# Mutating an antibody Fv against PqqD

The target is PqqD, the pyrroloquinoline quinone biosynthesis peptide chaperone from Pseudomonadota.

Target sequence (residues unprefixed): MKDKTRSRRRTVRLAAGHHLQRDPAGSGHLLISPTGSVQLNESAAAILALCDGTQTREEIVARIVRAKDDRLADDVRAFLDAARRRGWIVEG

Starting Fv (heavy chain H: and light chain L:, each numbered sequentially): VH: QVQLVESGAEVKKPGSSVKVSCKASGGNFNKYPISWVRQAPGRGLEWMGRFYPLFNFANYAQNFPGRVTITADKSTSTVYMELRSLTSDDTAVYYCARGPSRSGMYVWGQGTMVTVSS VL: AIRMTQSPSTLSASVGDRVTITCRASQTIGNRLAWYQQKPGKAPKLLIYDASNLQSGVPSRFSGSGSGTEFTLTISSLQPDDFATYYCQQSYSVSDITFGQGTRLEIK

Computed backbone of the complex, before any changes:
Amino acid sequence: MKDKTRSRRRTVRLAAGHHLQRDPAGSGHLLISPTGSVQLNESAAAILALCDGTQTREEIVARIVRAKDDRLADDVRAFLDAARRRGWIVEG
Amino acid sequence: QVQLVESGAEVKKPGSSVKVSCKASGGNFNKYPISWVRQAPGRGLEWMGRFYPLFNFANYAQNFPGRVTITADKSTSTVYMELRSLTSDDTAVYYCARGPSRSGMYVWGQGTMVTVSS
Amino acid sequence: AIRMTQSPSTLSASVGDRVTITCRASQTIGNRLAWYQQKPGKAPKLLIYDASNLQSGVPSRFSGSGSGTEFTLTISSLQPDDFATYYCQQSYSVSDITFGQGTRLEIK
Repeated sequence: MKDKTRSRRRTVRLAAGHHLQRDPAGSGHLLISPTGSVQLNESAAAILALCDGTQTREEIVARIVRAKDDRLADDVRAFLDAARRRGWIVEG
Repeated sequence: QVQLVESGAEVKKPGSSVKVSCKASGGNFNKYPISWVRQAPGRGLEWMGRFYPLFNFANYAQNFPGRVTITADKSTSTVYMELRSLTSDDTAVYYCARGPSRSGMYVWGQGTMVTVSS
Repeated sequence: AIRMTQSPSTLSASVGDRVTITCRASQTIGNRLAWYQQKPGKAPKLLIYDASNLQSGVPSRFSGSGSGTEFTLTISSLQPDDFATYYCQQSYSVSDITFGQGTRLEIK
């Protein structure tokens, strides 16, 4: 009668060869990749630091978002979309 | 109170690039994203992409693959849109517009006419 | 991409008329629909956001309704200033914003 199907939990992690590093020349962060480095501001680095393979996309959104600012949630979703398109993160 | 002022009209040759500026004044530059929307003569509105100041990144519409770059200079509160490999189909008015990601764009620049002709 | 289809494409009406413009989405978009008014040579102006919320400074004769896939913009008593082109816009997909093709409202 009832069909029990469970979608696989899809966690988010940095793509192979990518890691975060503090910018030794400044107050920001770098995303290091096989093709070079990308400067990140504090807010962008905070999101990518949560992409460690233990959290889903929506768990990351919730953790960044303050309870009263739903607008921030949409901006975080847009950032994650861009990061995936650029090959910085993967969902598995 | 919030205003968006765009750079002046441009006339370009096919194959070249154009870079349009959008200076935001009033309010907090980081508060809302800024989109680029174009309109060919007699045609509808076409979203090109959006810059998110809070995270210093841009998203792009899929129908401009590899041709659009949106950047910003926070010190001057200015967002830039560069469109490469121009053709006559790119002749349009280019607007910048600002608002929350899901709730509409409540402030618009005056538009920049870009004409692509040989 | 989410396609937005407006109807009618052109509408002729007289001052004082009640006017309704329809926008349909190719998939559900919840309430993530905005309406814009555009006059020739001018930038679009936001009228309605989140399907039914009136933007500050917009006359109360404008109203929006709908959710899911079908939305309407209504002008309760048309004024001379209301002859323009109207666009709907979905923002359900924050990374792929799309507009309807427009409805031109002209004087009869």

All structures and binding outcomes here are computed predictions, and none has been measured.

1. Does H:S101D reduce predicted affinity for the target? Yes, it reduces it. This CDR-H3 serine hydrogen-bonds to target D75, whereas the aspartate variant cannot be placed reliably. Repulsion between neighbouring carboxylates is a likely cause. The starting Fv remains the working design.

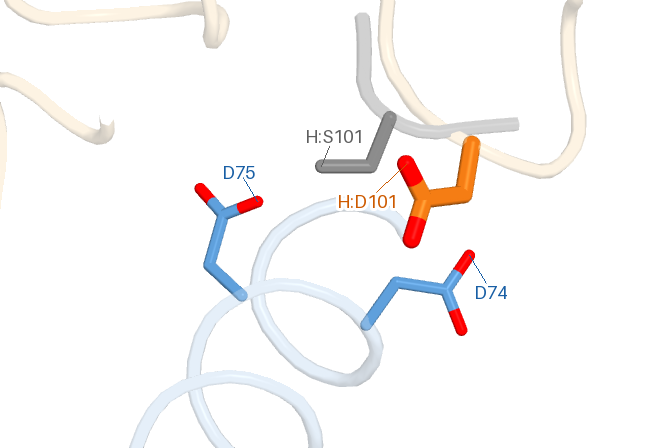
H:S101D beside target D74 and D75, with the old side chain gray, the new one orange and target residues blue. Each close-up shows one of several predicted models, with close polar atoms joined by dashes; a bond that most other predictions lack is treated as absent in the text.

2. Would the Fv bind better or worse after H:K31S? Neither, it is predicted to be similar. In CDR-H1, serine replaces a positive charge near target R71 with a backbone hydrogen bond to that residue. The exchange looks favorable but makes little difference, so lysine stays.

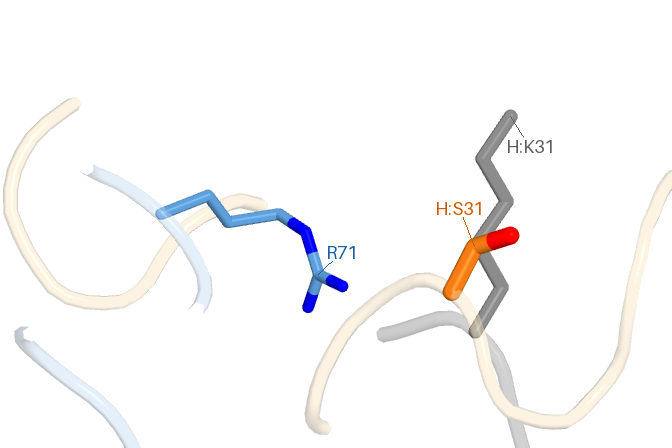
H:K31S beside target R71.

3. Is the L:S95A variant expected to keep, gain or lose binding? Likely to keep it. This CDR-L3 position gives up its hydrogen bond to target D81, and alanine only grazes R85. H:N59 also loses its bond to the target A78 backbone. Neither bond seems essential, and the working design is unchanged.

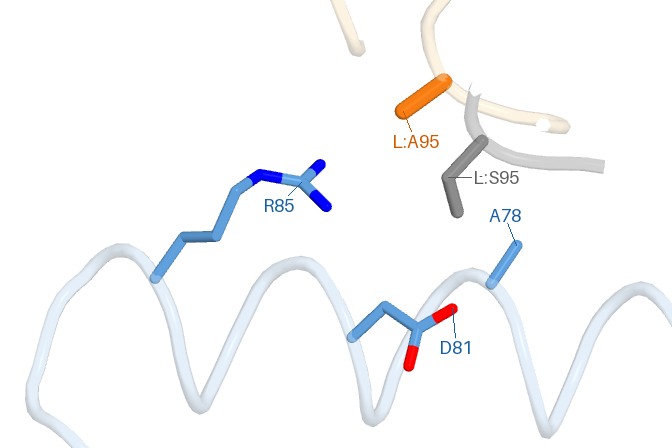
L:S95A with target A78, D81 and R85.

4. Do H:P33R, H:L54H and L:V94Y together reduce predicted affinity? No, they raise it greatly. Where proline made no lasting contact, H:R33 in CDR-H1 forms a salt bridge with target D75, despite lying near positive R71. H:H54 in CDR-H2 keeps the backbone bond to target N41 and adds packing against S43 and L72. L:Y94 still meets target A78, reaches R77 and hydrogen-bonds to D74. Some contacts disappear, including the salt bridge from H:R102 to target D74. All three mutations enter the working design, though this variant cannot divide the credit among them.

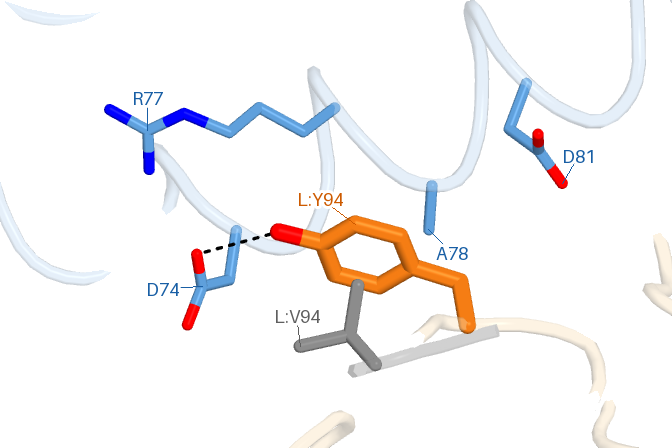
L:V94Y with target D74, R77, A78 and D81.

5. Would binding be better or worse after H:F55R? Far worse, by prediction. The CDR-H2 phenylalanine lies against target S43, I47, D75 and V76, and with arginine no dependable complex emerges. This partly hydrophobic patch probably suits a ring much better than a charged group that needs water. Phenylalanine stays.

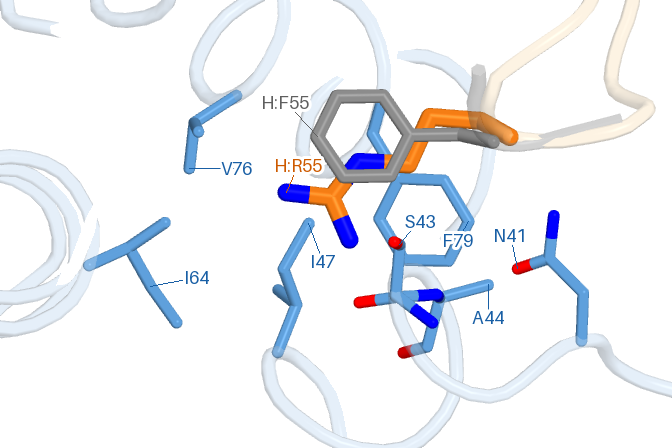
H:F55R laid onto the earlier design's pose, with target N41, S43, A44, I47, I64, V76 and F79.

6. Should the reversion L:Y94V keep, gain or lose binding? It is predicted to gain. Valine gives up the hydrogen bond to target D74 and the contact with R77, but still rests against D74 and A78. H:R102 regains its salt bridge to target D74, and H:N59 its bond to the A78 backbone, perhaps because the smaller side chain leaves them room. Valine is carried forward, and the earlier gain evidently comes from one or both heavy-chain mutations.

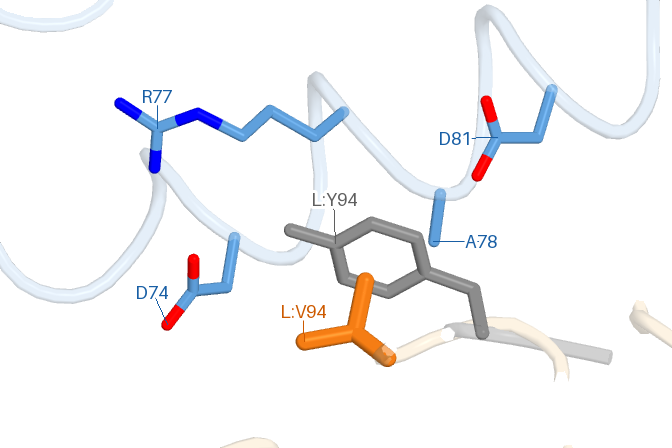
L:Y94V with target D74, R77, A78 and D81.

7. Does L:V94S reduce modelled affinity? Yes, it does. Serine keeps contact with target A78 and hydrogen-bonds to D81, but loses valine's packing against D74. Meanwhile L:S95 loses its own bond to target D81, and H:N59 its bond to A78. Compact nonpolar packing seems worth more here than a new hydrogen bond, so valine stays.

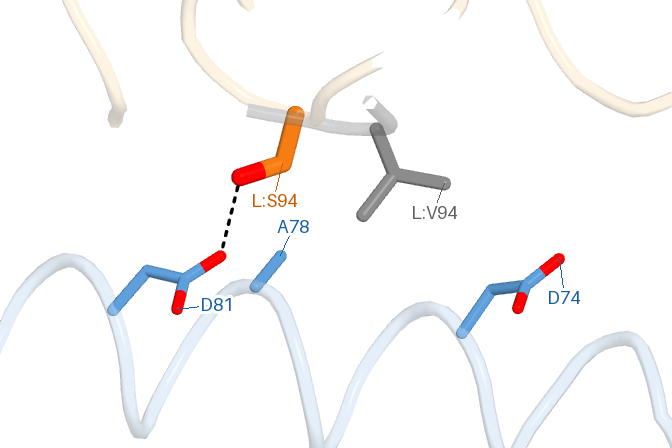
L:V94S with target D74, A78 and D81.

8. Would the Fv bind better or worse after H:F57W? Much worse, the prediction says. This CDR-H2 phenylalanine covers target A78, F79 and A82. Tryptophan leaves A78 and extends to R86 and W88, while H:A58 loses its backbone bond to target R86. The larger ring may displace the loop, outweighing its new contacts, and it is not adopted.

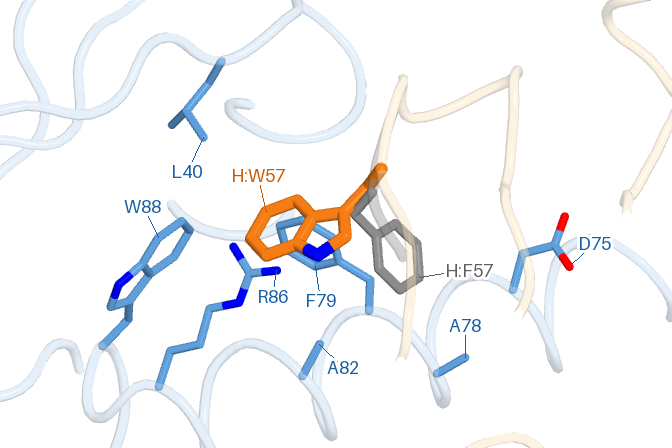
H:F57W with target L40, D75, A78, F79, A82, R86 and W88.

9. Is H:F57Y expected to keep, gain or lose binding? Likely to lose a great deal. Tyrosine adds only a hydroxyl, yet the variant has no trustworthy modelled arrangement. One possibility is that the nonpolar surface of target A78, F79 and A82 offers that hydroxyl neither room nor a partner. The working design keeps phenylalanine.

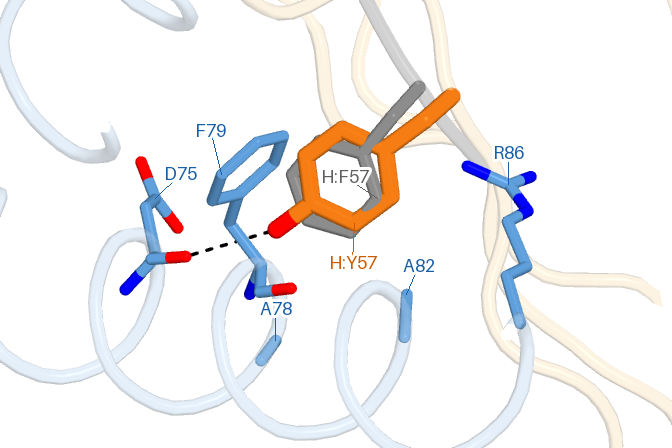
H:F57Y with target D75, A78, F79, A82 and R86.

10. Does H:R33F lower predicted affinity? Yes, sharply. Arginine lies against target D75 and forms a salt bridge with it, which phenylalanine cannot do. The variant's placement is too uncertain to give new contacts, but the result suggests that charge pairing matters here and bulk is no substitute. Arginine stays.

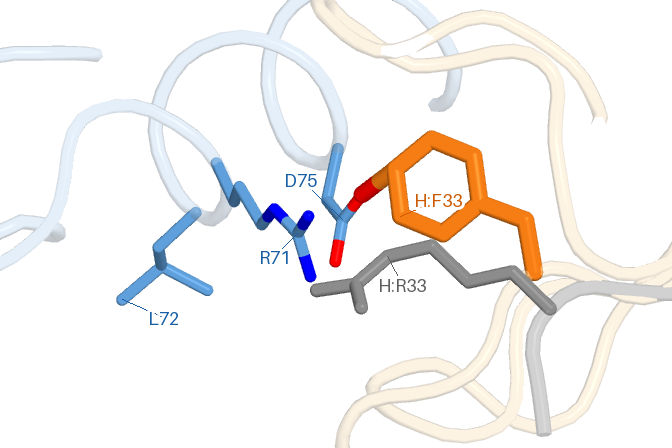
H:R33F with target R71, L72 and D75.

11. Would the Fv bind better or worse after L:S95R? Worse, as modelled. The hydrogen bond to target D81 gives way to contact with R85, bringing two positive charges together. H:R102 also loses its salt bridge to target D74, and L:V94 its packing there. Since alanine was tolerated, arginine's charge or size is a likelier cause than the missing serine bond. The mutation is dropped.

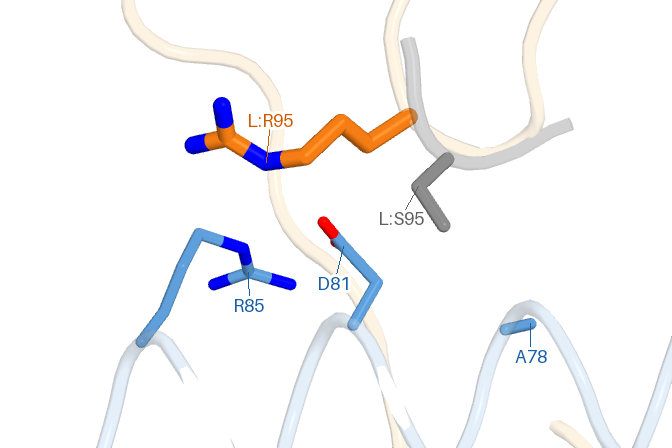
L:S95R with target A78, D81 and R85.

12. Is the H:P100W variant expected to keep, gain or lose binding? Likely to gain, and by a lot. This CDR-H3 proline has no steady partner in the working design, whereas tryptophan spreads across target D70, R71 and D74. H:S101 gains a hydrogen bond to target D74, and H:R102 moves its salt bridge from D74 to D70. The broad ring probably covers unused surface, as even charged residues offer carbon atoms to pack against. H:P100W joins the working design.

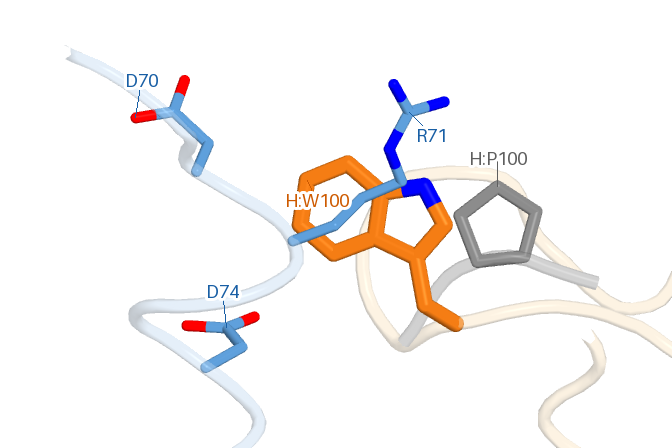
H:P100W with target D70, R71 and D74.

13. Do H:F55Y, H:A58P and H:S101P together reduce computed affinity? Yes, they reduce it. H:Y55 picks up target F79 but loses A44, L72 and V76. H:P58 lacks the backbone bond that alanine makes to target R86. H:P101 touches target D74 without serine's hydrogen bond. Any of these losses could contribute, and none of the mutations is kept.

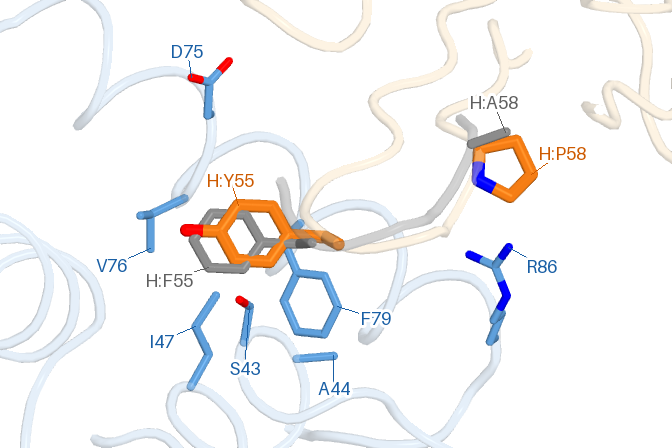
H:F55Y and H:A58P with target S43, A44, I47, D75, V76, F79 and R86.

14. Would the Fv bind better or worse with H:F57V, H:W100V and L:V94S? Far worse is the prediction. H:V57 meets the same target residues as phenylalanine, but H:V100 loses tryptophan's hold on target D70, R71 and D74, and L:S94 loses A78. The backbone bonds to target N41 and R86 also go. Earlier variants make the lost tryptophan and the new serine plausible causes, though their shares are unknown. The working design stands.

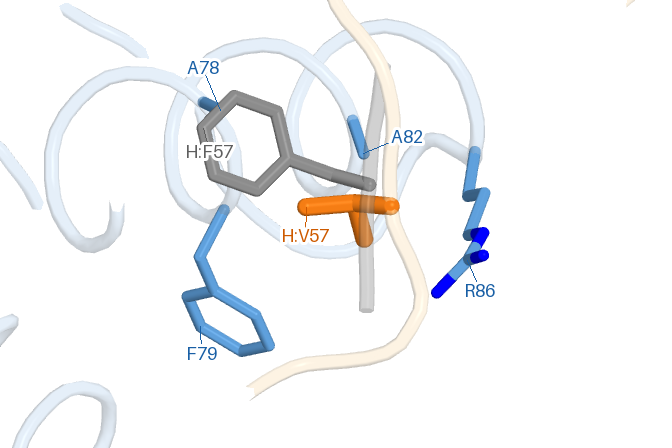
H:F57V with the old binder laid onto the new pose, beside target A78, F79, A82 and R86.

15. Should H:S101N keep, gain or lose binding? A large loss is expected. Serine hydrogen-bonds to target D74, while asparagine merely brushes it. The longer side chain may not fit the geometry of that bond, although this one contact hardly explains so large a drop. Serine stays.

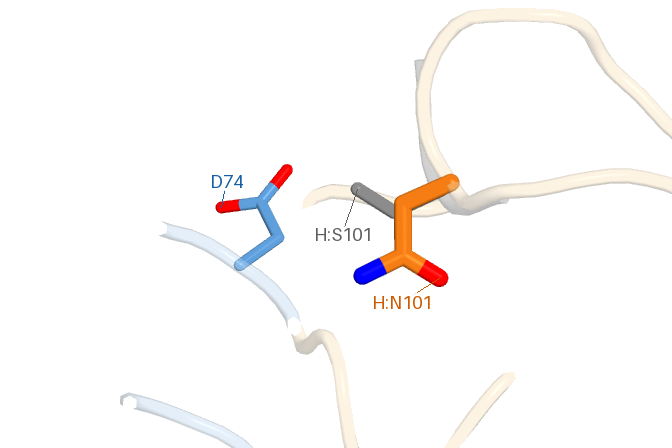
H:S101N beside target D74.

The best design overall is variant 12, which carries H:P33R, H:L54H and H:P100W. Its interface is modelled with confidence, and it is predicted to bind far better than the starting Fv.

Final sequence: VH: QVQLVESGAEVKKPGSSVKVSCKASGGNFNKYRISWVRQAPGRGLEWMGRFYPHFNFANYAQNFPGRVTITADKSTSTVYMELRSLTSDDTAVYYCARGWSRSGMYVWGQGTMVTVSS VL: AIRMTQSPSTLSASVGDRVTITCRASQTIGNRLAWYQQKPGKAPKLLIYDASNLQSGVPSRFSGSGSGTEFTLTISSLQPDDFATYYCQQSYSVSDITFGQGTRLEIK

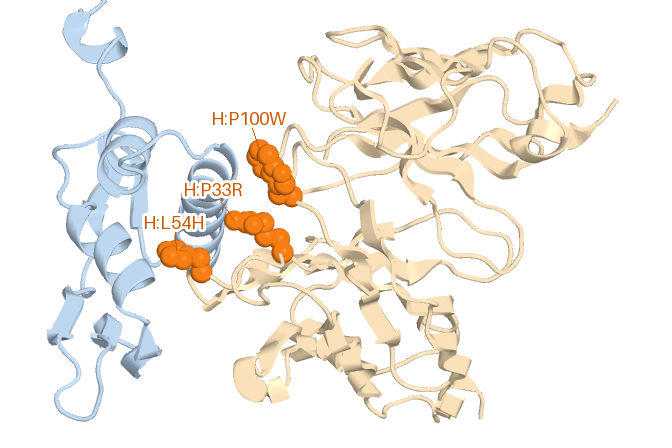
The whole final complex, with the target pale blue, the binder pale orange and side chains that differ from the start as orange spheres.

Against PqqD, the predictions favor aromatic packing on the target's helices, supported by positive charges facing its aspartates. They prefer phenylalanine at H:55 against target I47, L72 and V76, phenylalanine at H:57 against A78, F79 and A82, and tryptophan at H:100 across D70, R71 and D74. Arginines at H:33 and H:102 pair with target D75 and D70 respectively.

Around these, the predictions favor a small serine at H:101 and a compact valine at L:94. The backbone bonds from H:H54 to target N41 and from H:A58 to R86 appear worth preserving, although histidine's own contribution is never isolated. Serine at H:31 and alanine at L:95 make little predicted difference.

The predictions argue against arginine at H:55 or L:95, a larger or hydroxylated ring at H:57, phenylalanine at H:33, aspartate or asparagine at H:101, and tyrosine or serine at L:94. An added contact is best judged together with what its neighbours give up.